The target was an AMP-dependent synthetase/ligase domain-containing protein from a Verrucomicrobiota bacterium.

Target sequence: MKSIDGLLAAWEQTVARAKDSPAIFNTRGEVVRRFPDIEACARDFETKIEGFAEGSVVAIQIGNHEDWPSILIACLRKRLVVLPLEQSISHQQRSEVLSICRASALVNCDEIAPHIHKIDNNTSPKWDGEAPALLKLTSGTTAAPRAEQPTAGGLQSDLRDNGNQRCRS

Starting minibinder: MKKLILIIFINDSDDDYSISFATVEVDEDFDFSDIDEDDEELIELVKDAAKEYGIPEKGLVIVVFPDGNVIVLDLSED

Structure prediction before any mutation:
């Protein structure tokens, strides 16, 4: 896993050098986000996640919304673990994944902006060493999805969970 | 109608880290299913985007598809 401090230093340097440069465009070639917009959105999101302990898992289900990089940066700053989820998964499958991954929050979009929803009934994972920056689900079985910790390049767990998780980035 | 892929480059060249972005247009019938980290078309698409934007092709790359699926590439090994 890359050093989080190094990545954040790179972001600070990038923002300083980029000034008001365009960063993200839509399908019509119009600027949707400039670098300072991404930083401002990241700082705003940081206030919304201030209360989560380091190593808490935040599920992100917003498609490729232009706030995705801002949410990532905010989570990196707070040492939270990002868990990307596809828009198309069923409500039941989502609930199972949130439980297995022990997510403390879900971020989704209901109209134009991501909203964070706290999940009070999950206990945060106990990481072996530093928490990963990113968890990724893998399709490891014909019967159940798995999650794997970043030390193996992803997030893998068995739905019949015997207490073990593996993650990868 | 074209779809966008959001790409986040976390470049870790020898002495300098940077974070850069690209958006790549693909045809509306582009098939995102069953894509993994070893998909040669995805890797080529990412490398072409890096070249077009003048971004180093080294480091961690986060690819965010329209449906929110995420693929993470490590290009340090090429």
């Amino acid at each position: 896993m890359k050093s989080i401090d190094g990545l954040l230093a790179a972001w600070e340097q990038t923002v300083a050098r980029a000034k008001d440069s365009p960063a993200i465009f839509n399908t019509r070639g119009e600027v949707v986000r400039r670098f300072p917009d991404i930083e401002a959105c990241a700082r705003d999101f940081e206030t919304k996640i201030e209360g989560f302990a380091e190593g808490s898992v935040v599920a992100i289900q917003i498609g490729n919304h232009e706030d995705w990089p801002s949410i990532l940066i905010a989570c990196l700053r707070k040492r939270l673990v990002v868990l990307p989820l596809e828009q198309s998964i069923s409500h039941q499958q989502r609930s199972e994944v949130l439980s297995i991954c022990r997510a403390s929050a879900l971020v989704n979009c209901d109209e134009i902006a991501p909203h964070i929803h706290k999940i009070d009934n999950n206990t945060s994972p106990k990481w072996d060493g530093e928490a990963p920056a990113l968890l990724k689900l893998t399709s490891g079985t014909t019967a159940a999805p798995r999650a794997e910790q970043p030390t193996a390049g992803g997030l893998q767990s068995d739905l019949r969970d015997n207490g073990n998780q593996r993650c990868r980035s | 109608m074209k779809k966008l892929i959001l790409i986040i480059f976390i470049n870790d060249s020898d002495d300098d880290y940077s974070i850069s972005f690209a958006t790549v247009e693909v045809d509306e019938d582009f098939d995102f299913s069953d894509i993994d980290e070893d998909d040669e078309e995805l890797i080529e698409l990412v490398k072409d985007a890096a070249k077009e934007y003048g971004i180093p092709e080294k480091g961690l790359v986060i690819v965010v598809f329209p449906d929110g699926n995420v693929i993470v590439l490590d290009l340090s090994e090429d």

All structures and binding effects were computed rather than measured, and may be mistaken.

## Step 1: E37D and G68N

With E37D and G68N, predicted binding was weaker. The binder's loop residue Asp37 formed a salt bridge with target Lys136, which Glu37 had only grazed. In strand 4, Gly68 had lightly touched target residues 63–64 and 84–86, whereas Asn68 held no lasting contact. Glycine may have allowed a closer approach, but the mutations were not tested apart. Both were dropped.

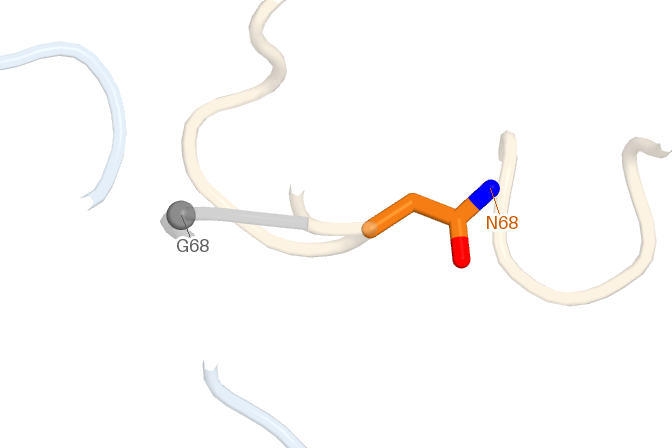
G68N, with the old binder overlaid on the new pose, the old side chain gray, the new one orange and no target residue (blue in close-ups) near enough to draw. Dashes in these pictures mark polar contacts in a single prediction; a bond that most other predictions lack is treated as absent in the text.

## Step 2: S18G and D67E

S18G and D67E were predicted to improve binding, and this design became the parent. Binder residue 18, in strand 2, touched the target only lightly before and after. The longer Glu67 kept a backbone hydrogen bond to target Gln87, rested against Glu86 and added hydrogen bonds to Gln87 and Ser88. The pose shifted, bringing binder Ile19, Phe21 and Thr23 into contact with target Ala10, Ile24 and Phe25, respectively. This step alone could not apportion the credit.

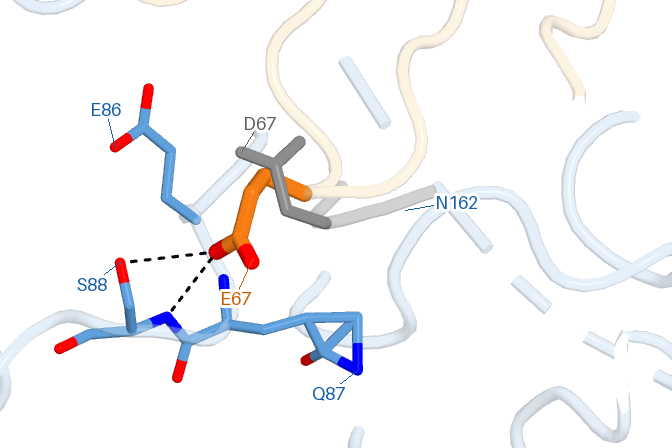
D67E beside target Glu86, Gln87 and Ser88.

## Step 3: F21I and E25T

F21I and E25T left predicted affinity about the same. In the binder's strand 2, Ile21 kept target Ala23, Phe35 and Pro69 but lost the phenyl ring's reach to Trp11, Ile24 and Ile38. Thr25 met target Thr27, as Glu25 had. A new contact between binder Thr23 and target Ile24 may have partly compensated. The parent was retained.

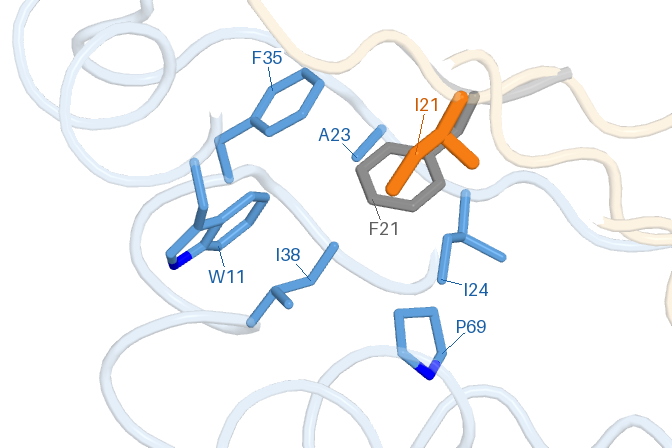
F21I among target Trp11, Ala23, Ile24, Phe35, Ile38 and Pro69.

## Step 4: S33L

S33L made the design much less likely to bind, by the model, and was discarded. Neither side chain at this binder loop position engaged the target steadily, yet contacts with target Ala10, Trp68 and Glu86 disappeared elsewhere. Local contacts offered no explanation; a greasy residue may have altered this acidic loop's shape.

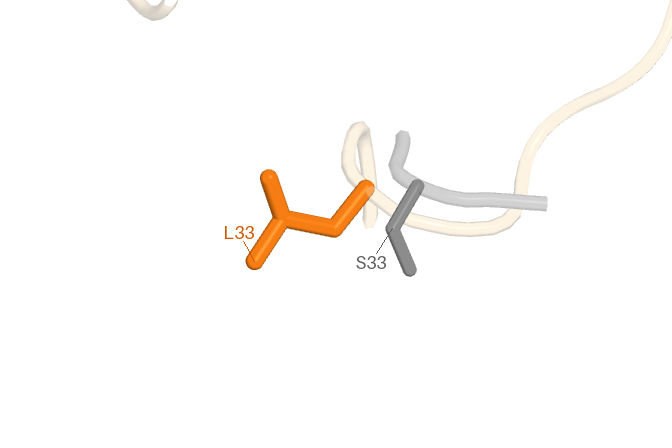
S33L, with no target residue near enough to draw.

## Step 5: V70A

Predicted affinity was far lower with V70A, which was rejected. Binder Val70, in strand 4, had touched both Trp68 and Pro84 of the target; alanine reached only the proline. The pose moved, and binder Ile19 lost its backbone hydrogen bond to target Thr14. Valine's branched hydrocarbon probably filled a space beside the indole ring that a methyl group could not.

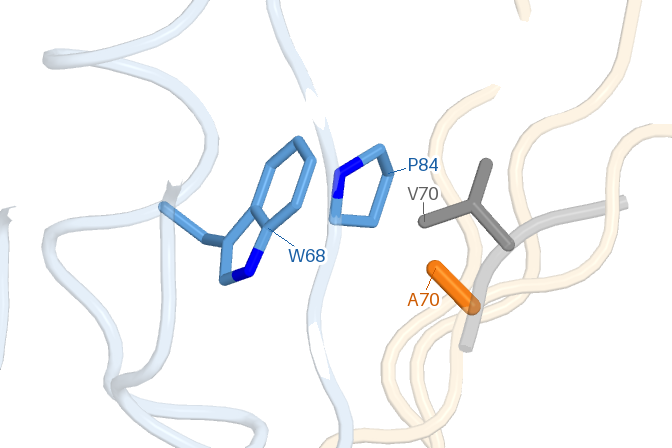
V70A beside target Trp68 and Pro84.

## Step 6: E67D

The reversion E67D made no appreciable difference to predicted binding, so the parent stood. The shorter binder residue kept its backbone hydrogen bond to target Gln87 but gave up the additional bonds to Gln87 and Ser88. These therefore seemed dispensable, which pointed toward Gly18, still present here, as a source of the gain in step 2.

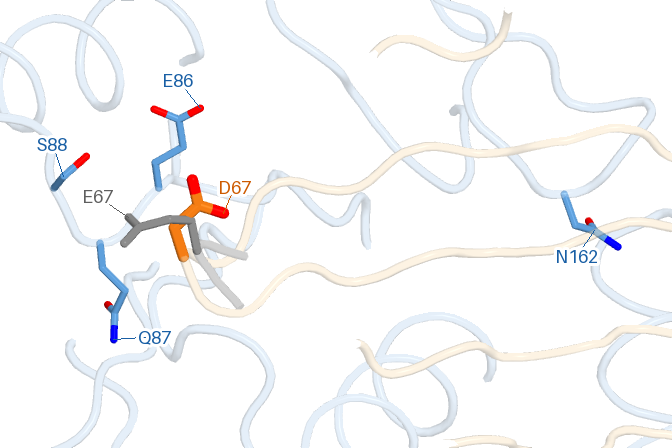
E67D beside target Glu86, Gln87 and Ser88.

## Step 7: V64I and F65D

Predicted binding held roughly level with V64I and F65D, both in the binder's strand 3, and neither was kept. Ile64 lay against target Asn64 and Trp68, as the similarly branched valine had. Asp65, like phenylalanine, only brushed target Gly63 and Asn64. Binder Val72 gained target Gln156, while the Glu37 salt bridge to target Lys136 and the Ile62 contact with target Trp68 lapsed without evident net cost.

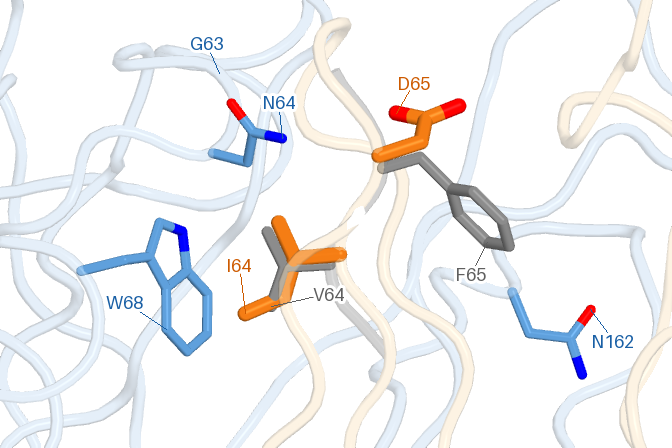
V64I and F65D near target Gly63, Asn64 and Trp68.

## Step 8: V70E

V70E was predicted to impair binding severely and was set aside. Like alanine, glutamate at this binder position kept target Pro84 but lost Trp68, and the pose shifted. Two very different replacements thus shared one defect, suggesting that the site needed nonpolar bulk against the tryptophan. A carboxylate there probably also paid a price for shedding water.

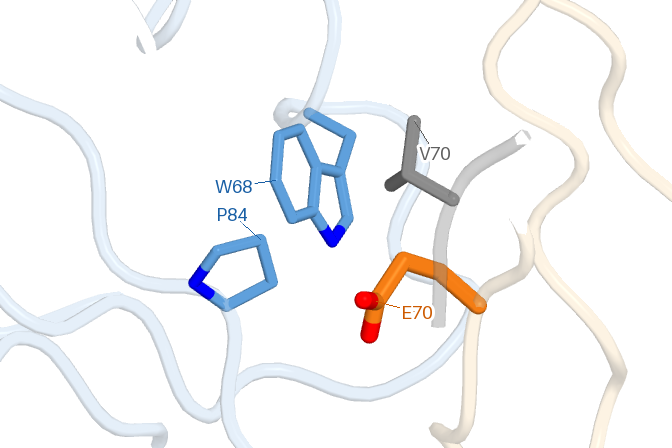
V70E beside target Trp68 and Pro84.

## Step 9: Y17W

With Y17W, the design was about as likely to bind as the parent, by the model, and did not replace it. The binder's new loop tryptophan still covered target Ala9, Ala10 and Gln13, traded Met1 for Gly6, and made a backbone hydrogen bond to Arg17. Binder Thr23 lost its hydrogen bond to target Phe25. Either aromatic ring apparently suited this helical surface.

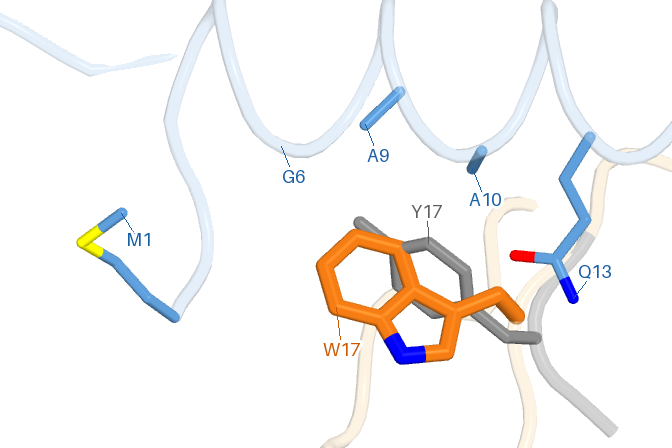
Y17W against target Met1, Gly6, Ala9, Ala10 and Gln13.

## Step 10: I62R

Predicted binding was much weaker after I62R, so isoleucine stayed. Binder Ile62, in strand 3, had leaned on target Trp68, while arginine merely skimmed Leu72 and Ala133, and the pose changed. Because the Trp68 contact had lapsed harmlessly in step 7, the likelier problem was accommodating a long, charged side chain in nonpolar surroundings.

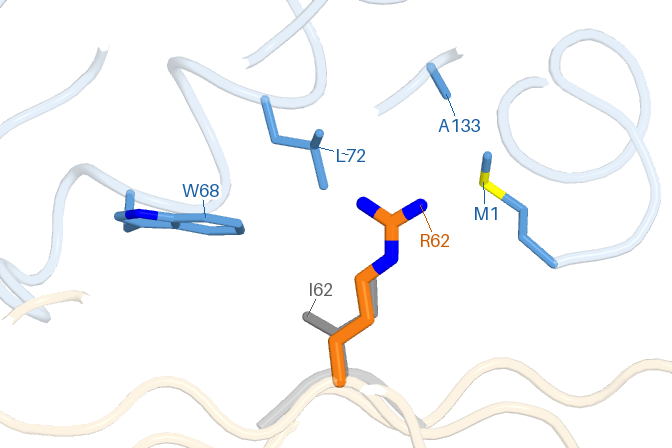
I62R near target Trp68, Leu72 and Ala133.

## Step 11: F65Y

F65Y sharply lowered predicted affinity and was not carried forward. Both rings made only glancing contact with target Gly63 and Asn64, but the binder shifted and lost contacts with target Ile24, Phe25 and Glu86. Why one hydroxyl mattered so much was unclear, especially as aspartate had been tolerated here alongside V64I.

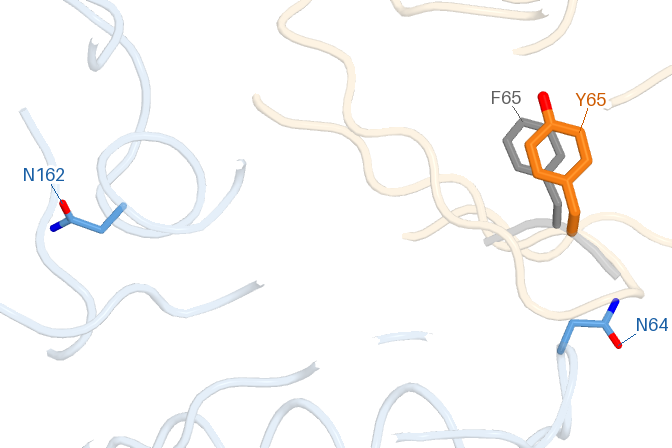
F65Y near target Asn64 and Asn162.

## Step 12: E37G

E37G greatly weakened predicted binding and was dropped. In the parent, binder Glu37 formed a salt bridge with target Lys136; glycine made no stable contact, and the pose moved. That bridge had also vanished in step 7 without a net penalty, so added loop flexibility may have mattered alongside the lost charge.

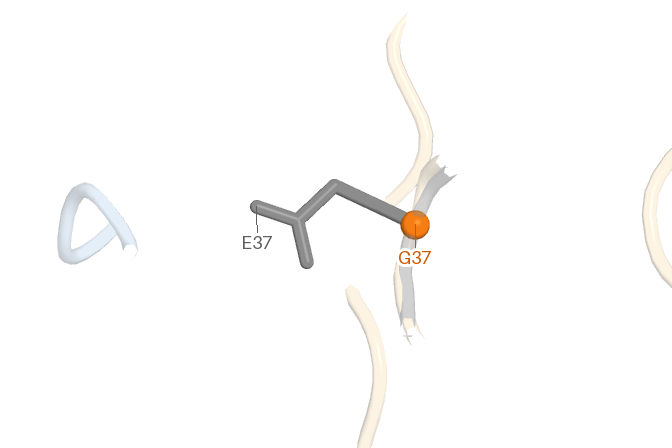
E37G, with the old binder overlaid on the new pose and no target residue near enough to draw.

## Step 13: L60E

Predicted affinity was higher with L60E, and this design became the parent. In the binder's strand 3, Leu60 had touched target Leu155 and Leu159; glutamate kept only Leu155, presumably through its methylene groups. Binder Val72 also gained target Gln156. The contacts did not readily explain the improvement, though a polar tip may have suited a partly exposed position.

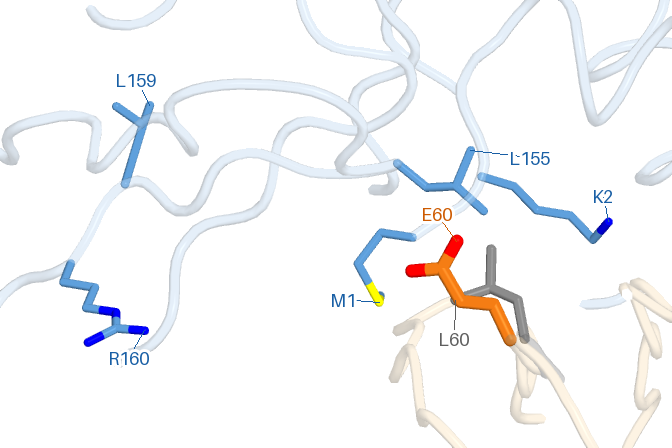
L60E near target Lys2, Leu155, Leu159 and Arg160.

## Step 14: E60A and N69E

Together, E60A and N69E were predicted to impair binding heavily, and both were discarded. Binder Ala60 no longer reached target Leu155. In strand 4, neutral Asn69 had rested on target Glu86, whereas Glu69 placed a like charge beside it. The pose shifted, and despite some new contacts, binder Leu6 lost target Ile24 and Pro69. Lost packing, repulsion or both could have been responsible.

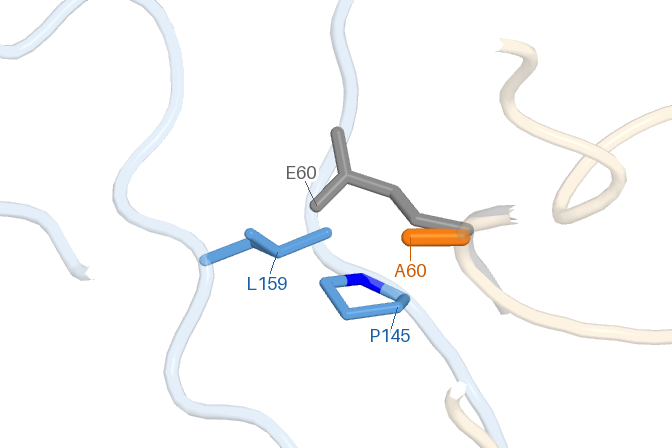
E60A near target Pro145 and Leu159, with the old binder overlaid on the new pose.

## Step 15: Y53R

Y53R had little effect on predicted binding, and the parent was kept. Tyr53, on the binder's helix, had touched target Phe25, while arginine found no consistent partner. Binder Leu6 also lost target Ile24. The aromatic pairing therefore seemed peripheral.

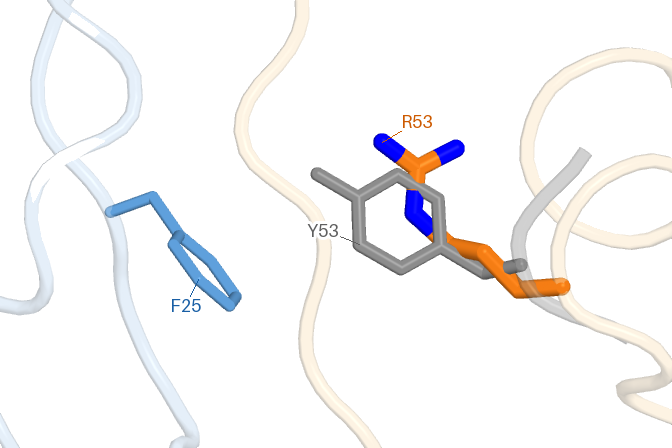
Y53R beside target Phe25.

## Step 16: E67D

Tried again on the newer parent, E67D left predicted affinity essentially unchanged and was not adopted. Both binder acids lay against target Glu86 despite the like charge, and both bonded to the Gln87 backbone. Losing glutamate's extra hydrogen bonds to Gln87 and Ser88 again appeared to cost little.

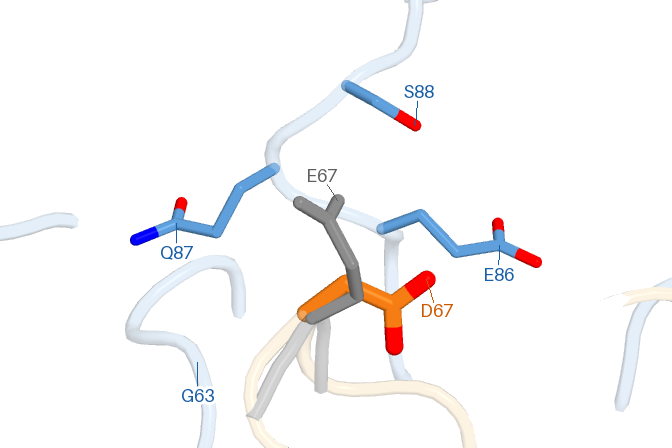
E67D near target Gly63, Glu86, Gln87 and Ser88.

## The resulting design

The best design overall came from step 13 and carried S18G, L60E and D67E. Its predicted binding was far stronger than that of the starting design, and its interface was modelled with confidence.

Final sequence: MKKLILIIFINDSDDDYGISFATVEVDEDFDFSDIDEDDEELIELVKDAAKEYGIPEKGEVIVVFPEGNVIVLDLSED

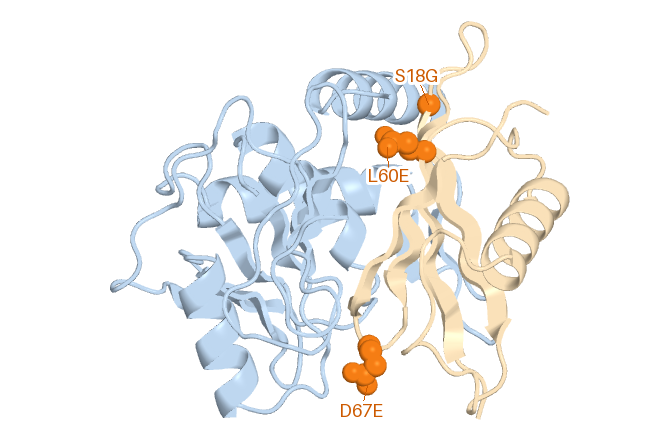
The final complex, with the target pale blue, the binder pale orange and side chains that differ from the start as orange spheres.

## What the predictions favored

The predictions favored a binder sheet presenting nonpolar side chains to the target's Trp68, Pro69 and Pro84. Val70 and Ile62 had the clearest support, with valine or isoleucine acceptable at 64 and the untested Leu6 and Ile8 completing that face. Binder Ile19 and Phe21 covered the adjoining patch around target Trp11, although isoleucine at 21 was tolerated alongside E25T.

Around the edges, the model favored glycine at binder position 18 and glutamate over leucine at 60. It accepted either aromatic tried at 17 and either acid at 67, where the backbone bond to target Gln87 persisted. Backbone hydrogen bonds from binder Leu4 and Val64 to target Asn64, and from Ile19 to target Thr14, also lined the final interface.

The changes to avoid in the binder were a smaller or charged residue at 70, arginine at 62, tyrosine at 65, leucine at 33 and glycine at 37. Asparagine at 68, alanine at 60 and an acid at 69 facing target Glu86 were also suspect, though each was tested only as part of a pair.